# Nanobody designs against a ribonuclease P protein component

Target, the ribonuclease P protein component from Micrococcales: MLRGSRDGRRRRRAGTPFLVVHVSVPAVSATDDASSPCPRVGLVVSRAVGNAVVRNRTSRRLRSLVRERLKDLPDGTDLVVRALPPAAAASTQQLAGALDEGLARVMERVA

Starting nanobody, numbered sequentially: DVQLVESGGGLVQPGGSLRLSCAASESIASMLVIAWYRQGPGEQRELVAVISDDGDTFYADSVKGRFTISRDNAKNMVYLLMSNLRPEDTAVYYCNRDGEGPWGQGTQVTVSS

Computed backbone of the complex, before any changes:
Amino acid sequence: MLRGSRDGRRRRRAGTPFLVVHVSVPAVSATDDASSPCPRVGLVVSRAVGNAVVRNRTSRRLRSLVRERLKDLPDGTDLVVRALPPAAAASTQQLAGALDEGLARVMERVA
Amino acid sequence: DVQLVESGGGLVQPGGSLRLSCAASESIASMLVIAWYRQGPGEQRELVAVISDDGDTFYADSVKGRFTISRDNAKNMVYLLMSNLRPEDTAVYYCNRDGEGPWGQGTQVTVSS
Repeated sequence: MLRGSRDGRRRRRAGTPFLVVHVSVPAVSATDDASSPCPRVGLVVSRAVGNAVVRNRTSRRLRSLVRERLKDLPDGTDLVVRALPPAAAASTQQLAGALDEGLARVMERVA
Repeated sequence: DVQLVESGGGLVQPGGSLRLSCAASESIASMLVIAWYRQGPGEQRELVAVISDDGDTFYADSVKGRFTISRDNAKNMVYLLMSNLRPEDTAVYYCNRDGEGPWGQGTQVTVSS
């Protein structure tokens, strides 16, 4: 669960055919000195995506792609990526493209 | 809870065309992903087409090139234009958010010679 009870956080979502991206960022330029909080990431792969083997594989692929992109996220960002059923059969290029598009759209919307 | 109501099904000849409609009880602008599924007799429900809030689409291989999904946020409608229909397209068609329930009644499409 994102920090939904935190006052002032901005929350945005964007969908692609393969995945949905949710972000929550600090509302103001409040500089947090708490050891430079890194982005926090969650992955959600529901039962609609497939059996446990399929879901675990999908989760591993998405986690790897998300890890490569963490540097581009503002400090204090909470990110949740939710896989949709087409993700199970998607190529790595399709997943990467969807993630990049989703991230670009949510970061534009929070700006 | 948002209600999605399917309509536009019917009996059609092989090679024919049909347009299905999905009407939402509230704004679909906040629905990030909407999809069409279908379920043939004795089969599991399978994905047909997906459309995202910015218009990106995905099609199952079995319908690619023949079906077109579209959305009209102003009218709260999602459409599935089916062309060059085949007997194996016979199914109950459902629209749904991201493949999670609850499911509507669906609309029957029957393709027979």

All structures and effects described here are computed predictions, untested by experiment.

## S30D and G99M

Were the starting binder to take on S30D and G99M, the predicted result would be improved binding. In CDR1, Ser30 only grazes target Arg13, whereas Asp30 forms a backbone hydrogen bond with it. In CDR3, Gly99 barely reaches the target, whereas Met99 packs against its Leu84, Pro85 and Pro86. Either gain could matter, and this design becomes the incumbent.

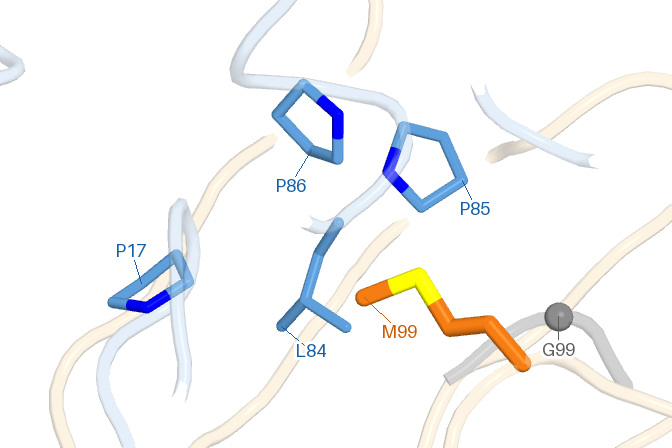
G99M (old residue gray, new orange) beside target Leu84, Pro85 and Pro86 (blue). In every panel, a dashed line is a polar contact in that particular model; the description keeps to bonds found in a majority of the models.

## S52M and F58Q

The S52M/F58Q variant is predicted to bind far less strongly than the incumbent and has no reliable pose. In CDR2, Ser52 lies against target Thr16, and Phe58 covers target Pro17, Phe18 and Pro86. Crowding by methionine or glutamine's polarity could be responsible.

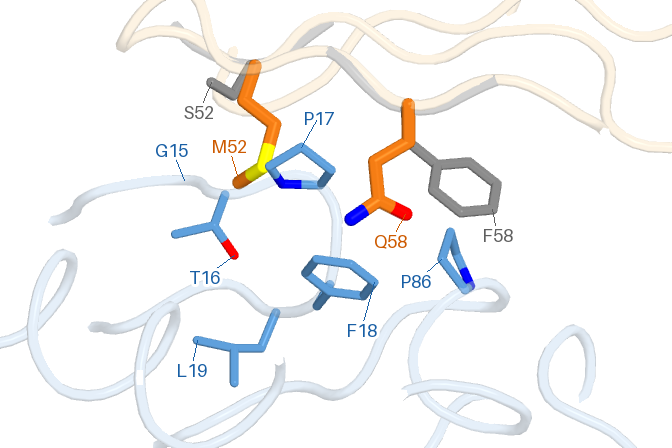
S52M and F58Q laid onto the earlier pose, near target Thr16, Pro17 and Phe18.

## E100V

If edited by E100V, the incumbent is expected to bind much less strongly. Its CDR3 Glu100 hydrogen-bonds to target Ser46 and forms a salt bridge with target Arg82. Valine can do neither, which may explain why the variant cannot be placed confidently.

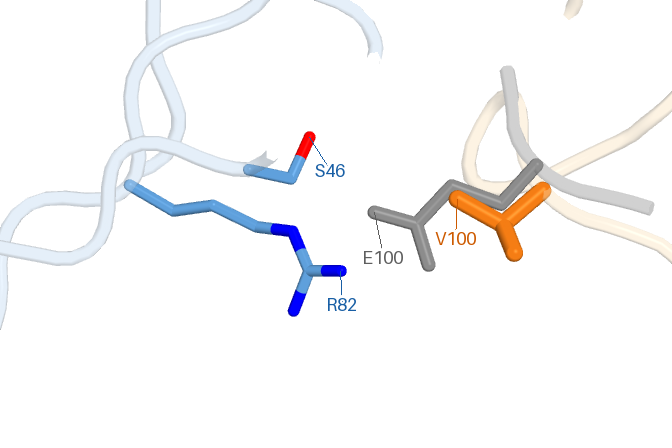
E100V beside target Ser46 and Arg82.

## D53S and D56W

The D53S/D56W variant may well bind far less tightly than the incumbent, according to the model. In CDR2, Asp53 hydrogen-bonds to the target's Gly15 backbone and pairs with its Arg105, while Asp56 rests on target Pro17. Serine gives up that charge pair and tryptophan adds bulk; either might account for the lack of a dependable pose.

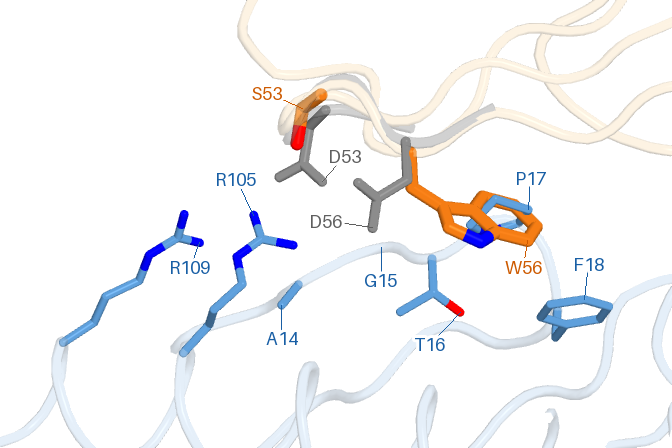
D53S and D56W laid onto the earlier pose, near target Gly15, Pro17 and Arg105.

## D54G, F58N and M99G

With D54G, F58N and M99G in place, predicted binding is about the same as the incumbent's. Gly54 in CDR2 gives up a salt bridge to target Arg105 but removes a negative charge near target Glu101. Asn58 keeps target Pro17 and Phe18 while losing Pro86, and Gly99 forfeits methionine's packing. Gains and losses may cancel, and the incumbent stays.

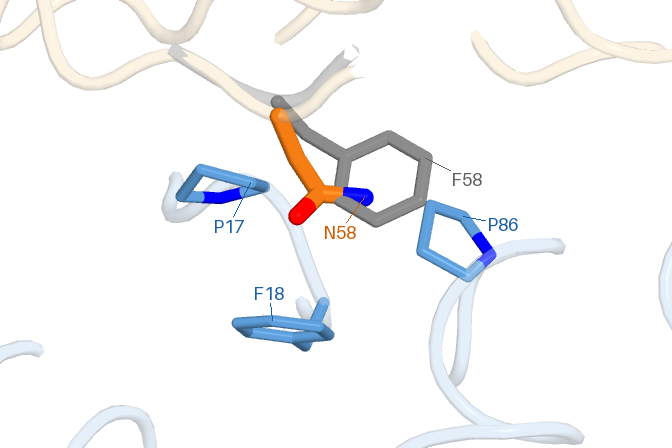
F58N beside target Pro17, Phe18 and Pro86.

## D53G and M99V

Were the incumbent to take on D53G and M99V, the computed result would be a large loss of binding. No trustworthy pose emerges. Glycine cannot replace Asp53's salt bridge to target Arg105, and valine has less reach than methionine toward target Leu84 and Pro85. The swaps' separate effects are unresolved.

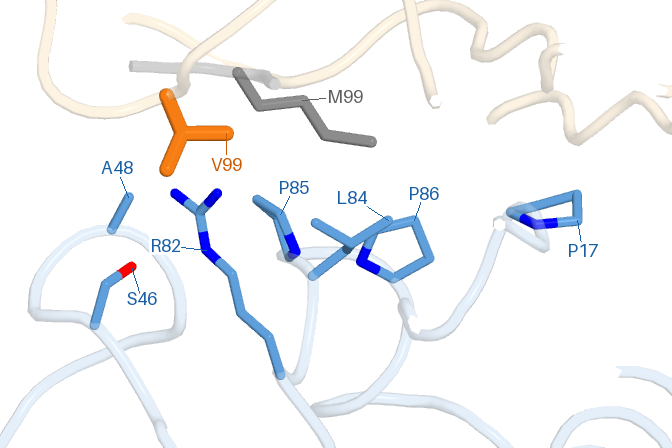
M99V beside target Leu84, Pro85 and Pro86.

## T57L

The T57L variant probably binds far less strongly, as modelled. Thr57 in CDR2 only brushes target Pro17, yet the variant has no settled pose. The contacts do not explain this; threonine may support the loop's shape.

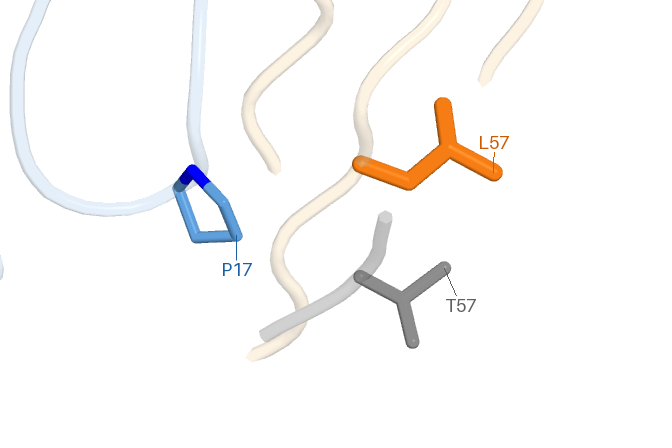
T57L beside target Pro17.

## D54G

If edited by D54G alone, the incumbent is predicted to bind more strongly. The salt bridge to target Arg105 goes, but so does the like charge near target Glu101, and binder Ser52 gains packing and a hydrogen bond with the backbone of target Gly15. Relief of repulsion or crowding plausibly outweighs the lost pair. This design becomes the incumbent.

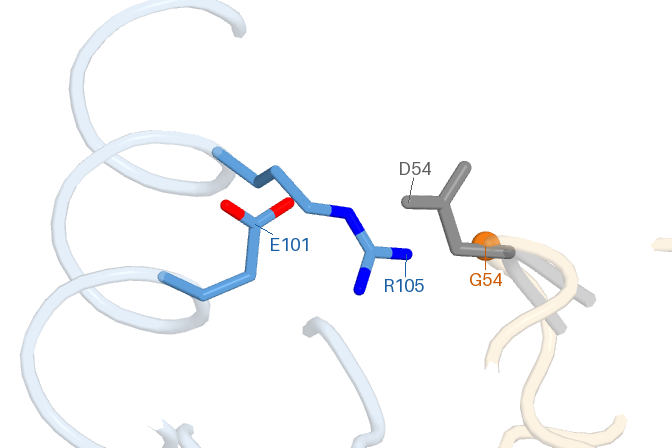
D54G beside target Glu101 and Arg105.

## L32H and D56E

In the model, the L32H/D56E variant may well bind much less tightly than the incumbent. Leu32 in CDR1 packs against target Arg13, Ala14 and Val20; histidine loses Ala14 but hydrogen-bonds to Arg13. Glu56 reaches target Arg105 yet remains near Glu101. Binder Ser52 loses its hold on target Gly15, and binder Arg97 approaches the like-charged target Arg13. The new polar bonds seem not to compensate.

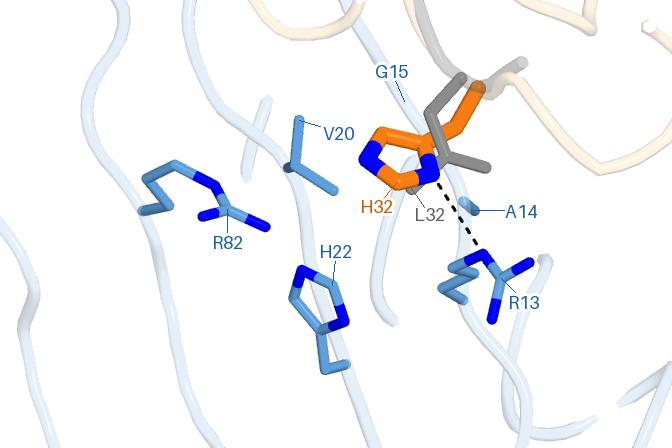
L32H beside target Arg13, Ala14 and Val20.

## L32D, G54E and M99F

With L32D, G54E and M99F in place, expected binding is far weaker than the incumbent's, and the pose is undetermined. Asp32 would put charge against target Val20, Glu54 would restore an acid near target Glu101, and Phe99 would set a rigid ring where methionine meets target Leu84 and Pro85. Any of these could contribute.

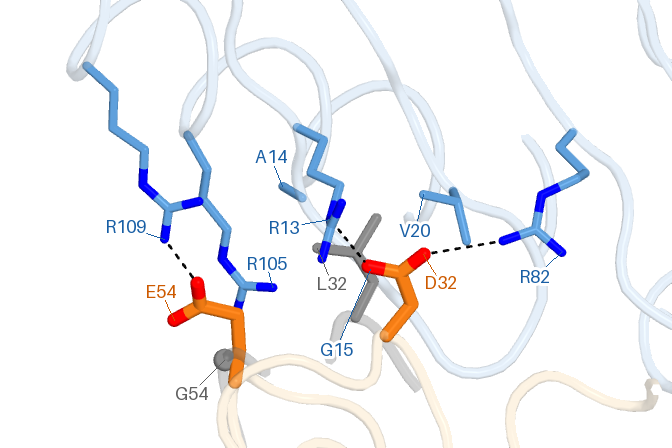
L32D and G54E near target Arg13, Val20 and Arg105.

## L32I, G54Y and T57L

Were the incumbent to take on L32I, G54Y and T57L, predicted binding would fall sharply. Ile32 keeps leucine's contacts, and Leu57 still only skims target Pro17. Tyr54 packs against target Arg105, whose salt bridge shifts from binder Asp53 to Asp56. That shift may hurt, although T57L was already damaging alone.

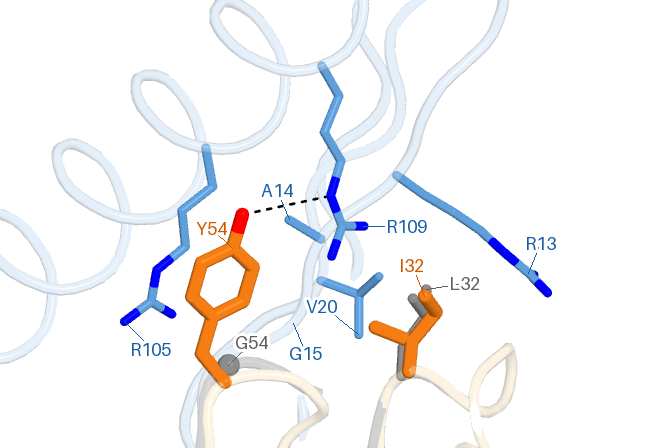
L32I and G54Y near target Arg13, Val20 and Arg105.

## G54A

The G54A variant is predicted to bind about as strongly as the incumbent, which is retained. Like glycine, alanine hardly meets target Arg105. Binder Ser52 loses its contacts with target Gly15, suggesting that these matter less than having a small, uncharged residue at 54.

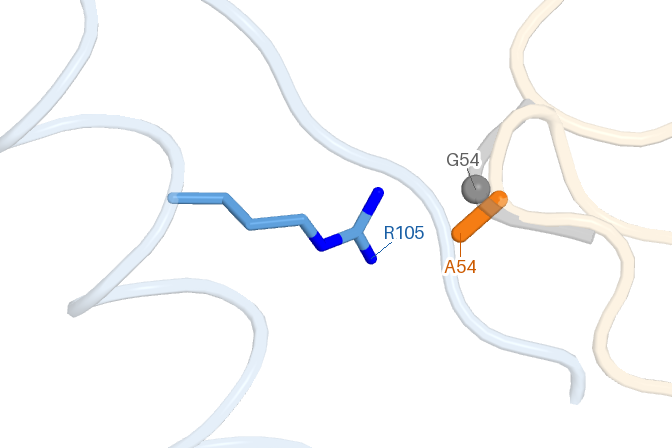
G54A beside target Arg105.

## F58I

If edited by F58I, the incumbent is expected to bind about as strongly. Isoleucine packs against the same target residues, Pro17, Phe18 and Pro86, so an aromatic ring appears unnecessary. Phe58 is kept.

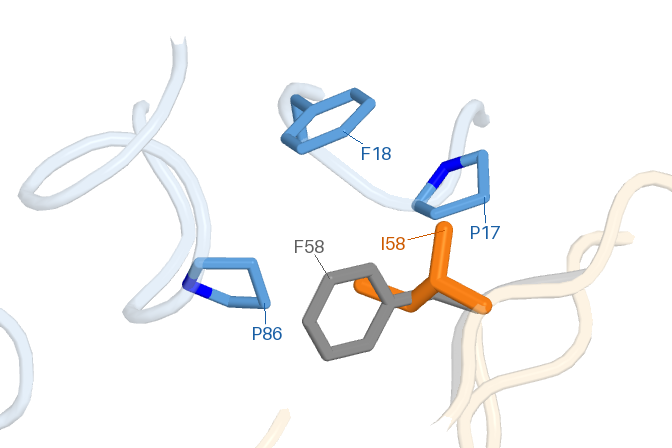
F58I beside target Pro17, Phe18 and Pro86.

## L32K and D53Q

By prediction, the L32K/D53Q variant may well bind less tightly than the incumbent. The binder adopts a different pose, with Lys32 leaving target Arg13, Ala14 and Val20 for Gly97, Asp100 and Glu101. Gln53 makes no lasting contact, whereas aspartate held target Gly15, Arg105 and Arg109. Both swaps add net positive charge, which probably suits the arginine-rich original site poorly.

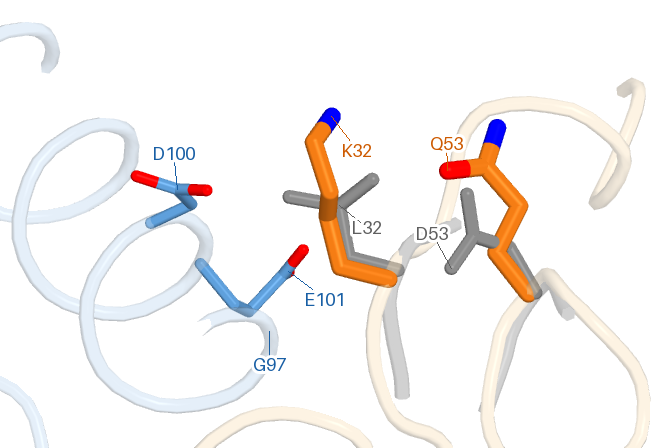
L32K and D53Q near target Gly97, Asp100 and Glu101, with the old binder laid onto the new pose.

## L32P, I34V and D56S

With L32P, I34V and D56S in place, predicted binding is stronger than the incumbent's. Pro32 keeps target Arg13 and Val20 but loses Ala14, and CDR1 position 34 has no stable target contact before or after. Ser56 still rests on target Pro17 and replaces like-charge proximity to Glu101 with a hydrogen bond. That is an attractive explanation, though no swap is isolated. All three enter the incumbent.

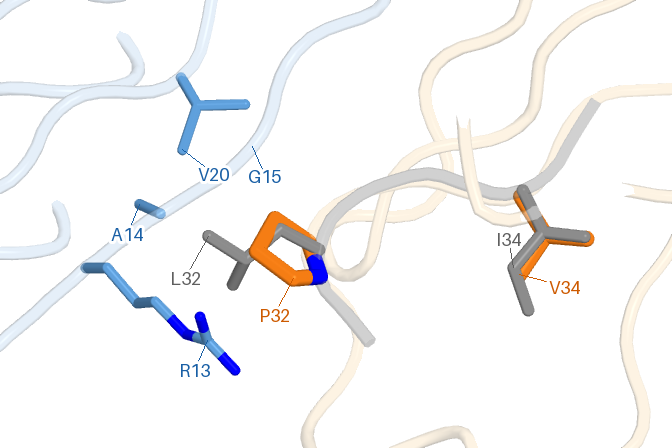
L32P and I34V near target Arg13, Ala14 and Val20.

## P32W, V33M and T57Y

Were the incumbent to take on P32W, V33M and T57Y, the modelled result would be a steep loss of binding, with no credible pose. Larger side chains replace Pro32 against target Arg13 and Val20, Val33 against Leu84, and Thr57 near Pro17. Overcrowding is a plausible cause.

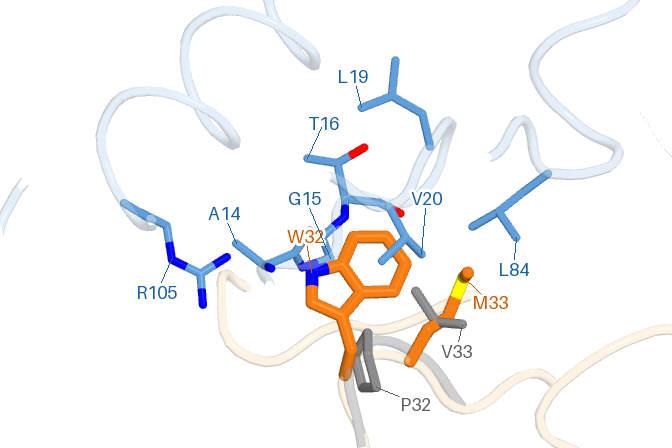
P32W and V33M laid onto the earlier pose, near target Val20 and Leu84.

## S52T and R97H

The S52T/R97H variant probably binds less strongly, as computed. His97 in CDR3 removes a like charge near target Arg13 but makes no steady contact. Thr52 loses serine's hydrogen bond to target Gly15 and reaches Pro17, while binder Val50 and Phe58 both lose Pro17, and Phe58 also loses Phe18. The added methyl may displace these neighbours.

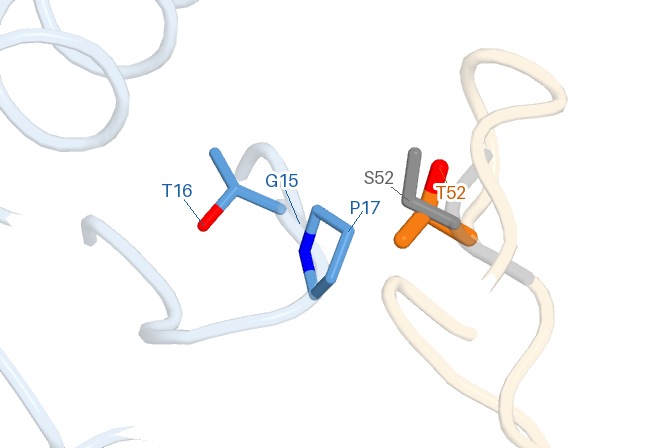
S52T beside target Gly15, Thr16 and Pro17.

## V50F

If edited by V50F, the incumbent is predicted to bind far less strongly. Val50 in CDR2 packs against target Pro17, and phenylalanine adds Leu84 and Pro86. However, binder Leu47 shifts from target Pro86 to Pro85, Ser52 loses Thr16, and Phe58 loses Pro17. The ring appears to wedge its neighbours away.

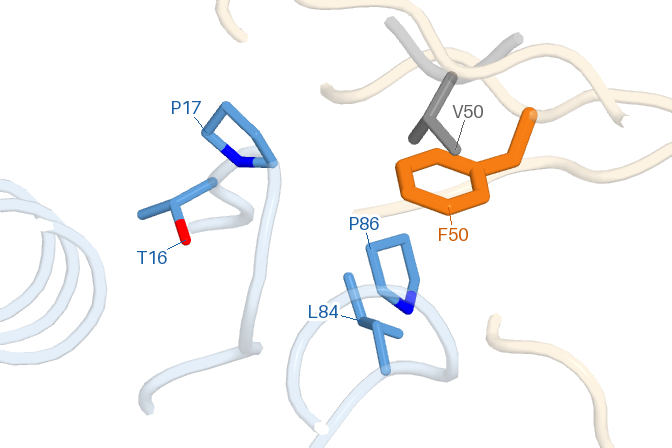
V50F beside target Pro17, Leu84 and Pro86.

## What the predictions favor

The best design carries S30D, L32P, I34V, D54G, D56S and G99M. It has a confidently modelled interface and is predicted to bind far more strongly than the start.

Final sequence: DVQLVESGGGLVQPGGSLRLSCAASESIADMPVVAWYRQGPGEQRELVAVISDGGSTFYADSVKGRFTISRDNAKNMVYLLMSNLRPEDTAVYYCNRDMEGPWGQGTQVTVSS

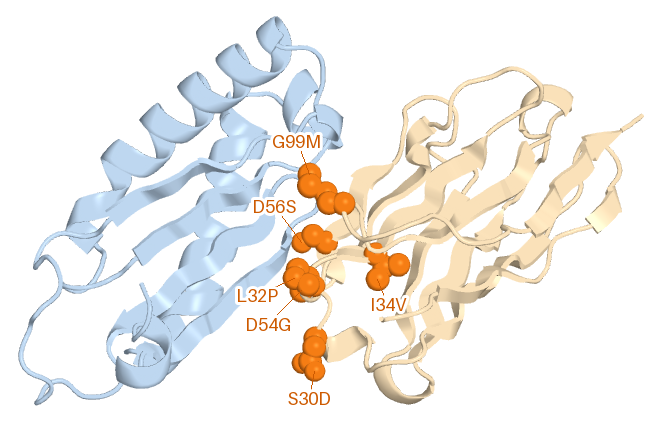
The final complex, with the target pale blue, the binder pale orange and changed side chains as orange spheres.

The predictions favor well-fitted nonpolar side chains against the target's Pro17–Phe18 loop and Leu84–Pro86 stretch: Val33, framework Leu47, Val50, Phe58 or Ile58, and Met99. Along the target's Arg13–Thr16 strand, they favor backbone hydrogen bonding from Asp30, Pro32 packed against Arg13 and Val20, and a small Ser52.

Acidic residues suit the target's arginines selectively. Binder Asp53 pairs with target Arg105, and every design replacing it fares worse, though always alongside another swap. Near target Glu101, small neutral residues are preferred: glycine or alanine at binder position 54, and serine at 56.

The single swaps to avoid are V50F, T57L and E100V, even though Thr57 and Glu100 are not among the final design's main contacts. Combined swaps also caution against bulk at 52 and against charge or a large ring at 32.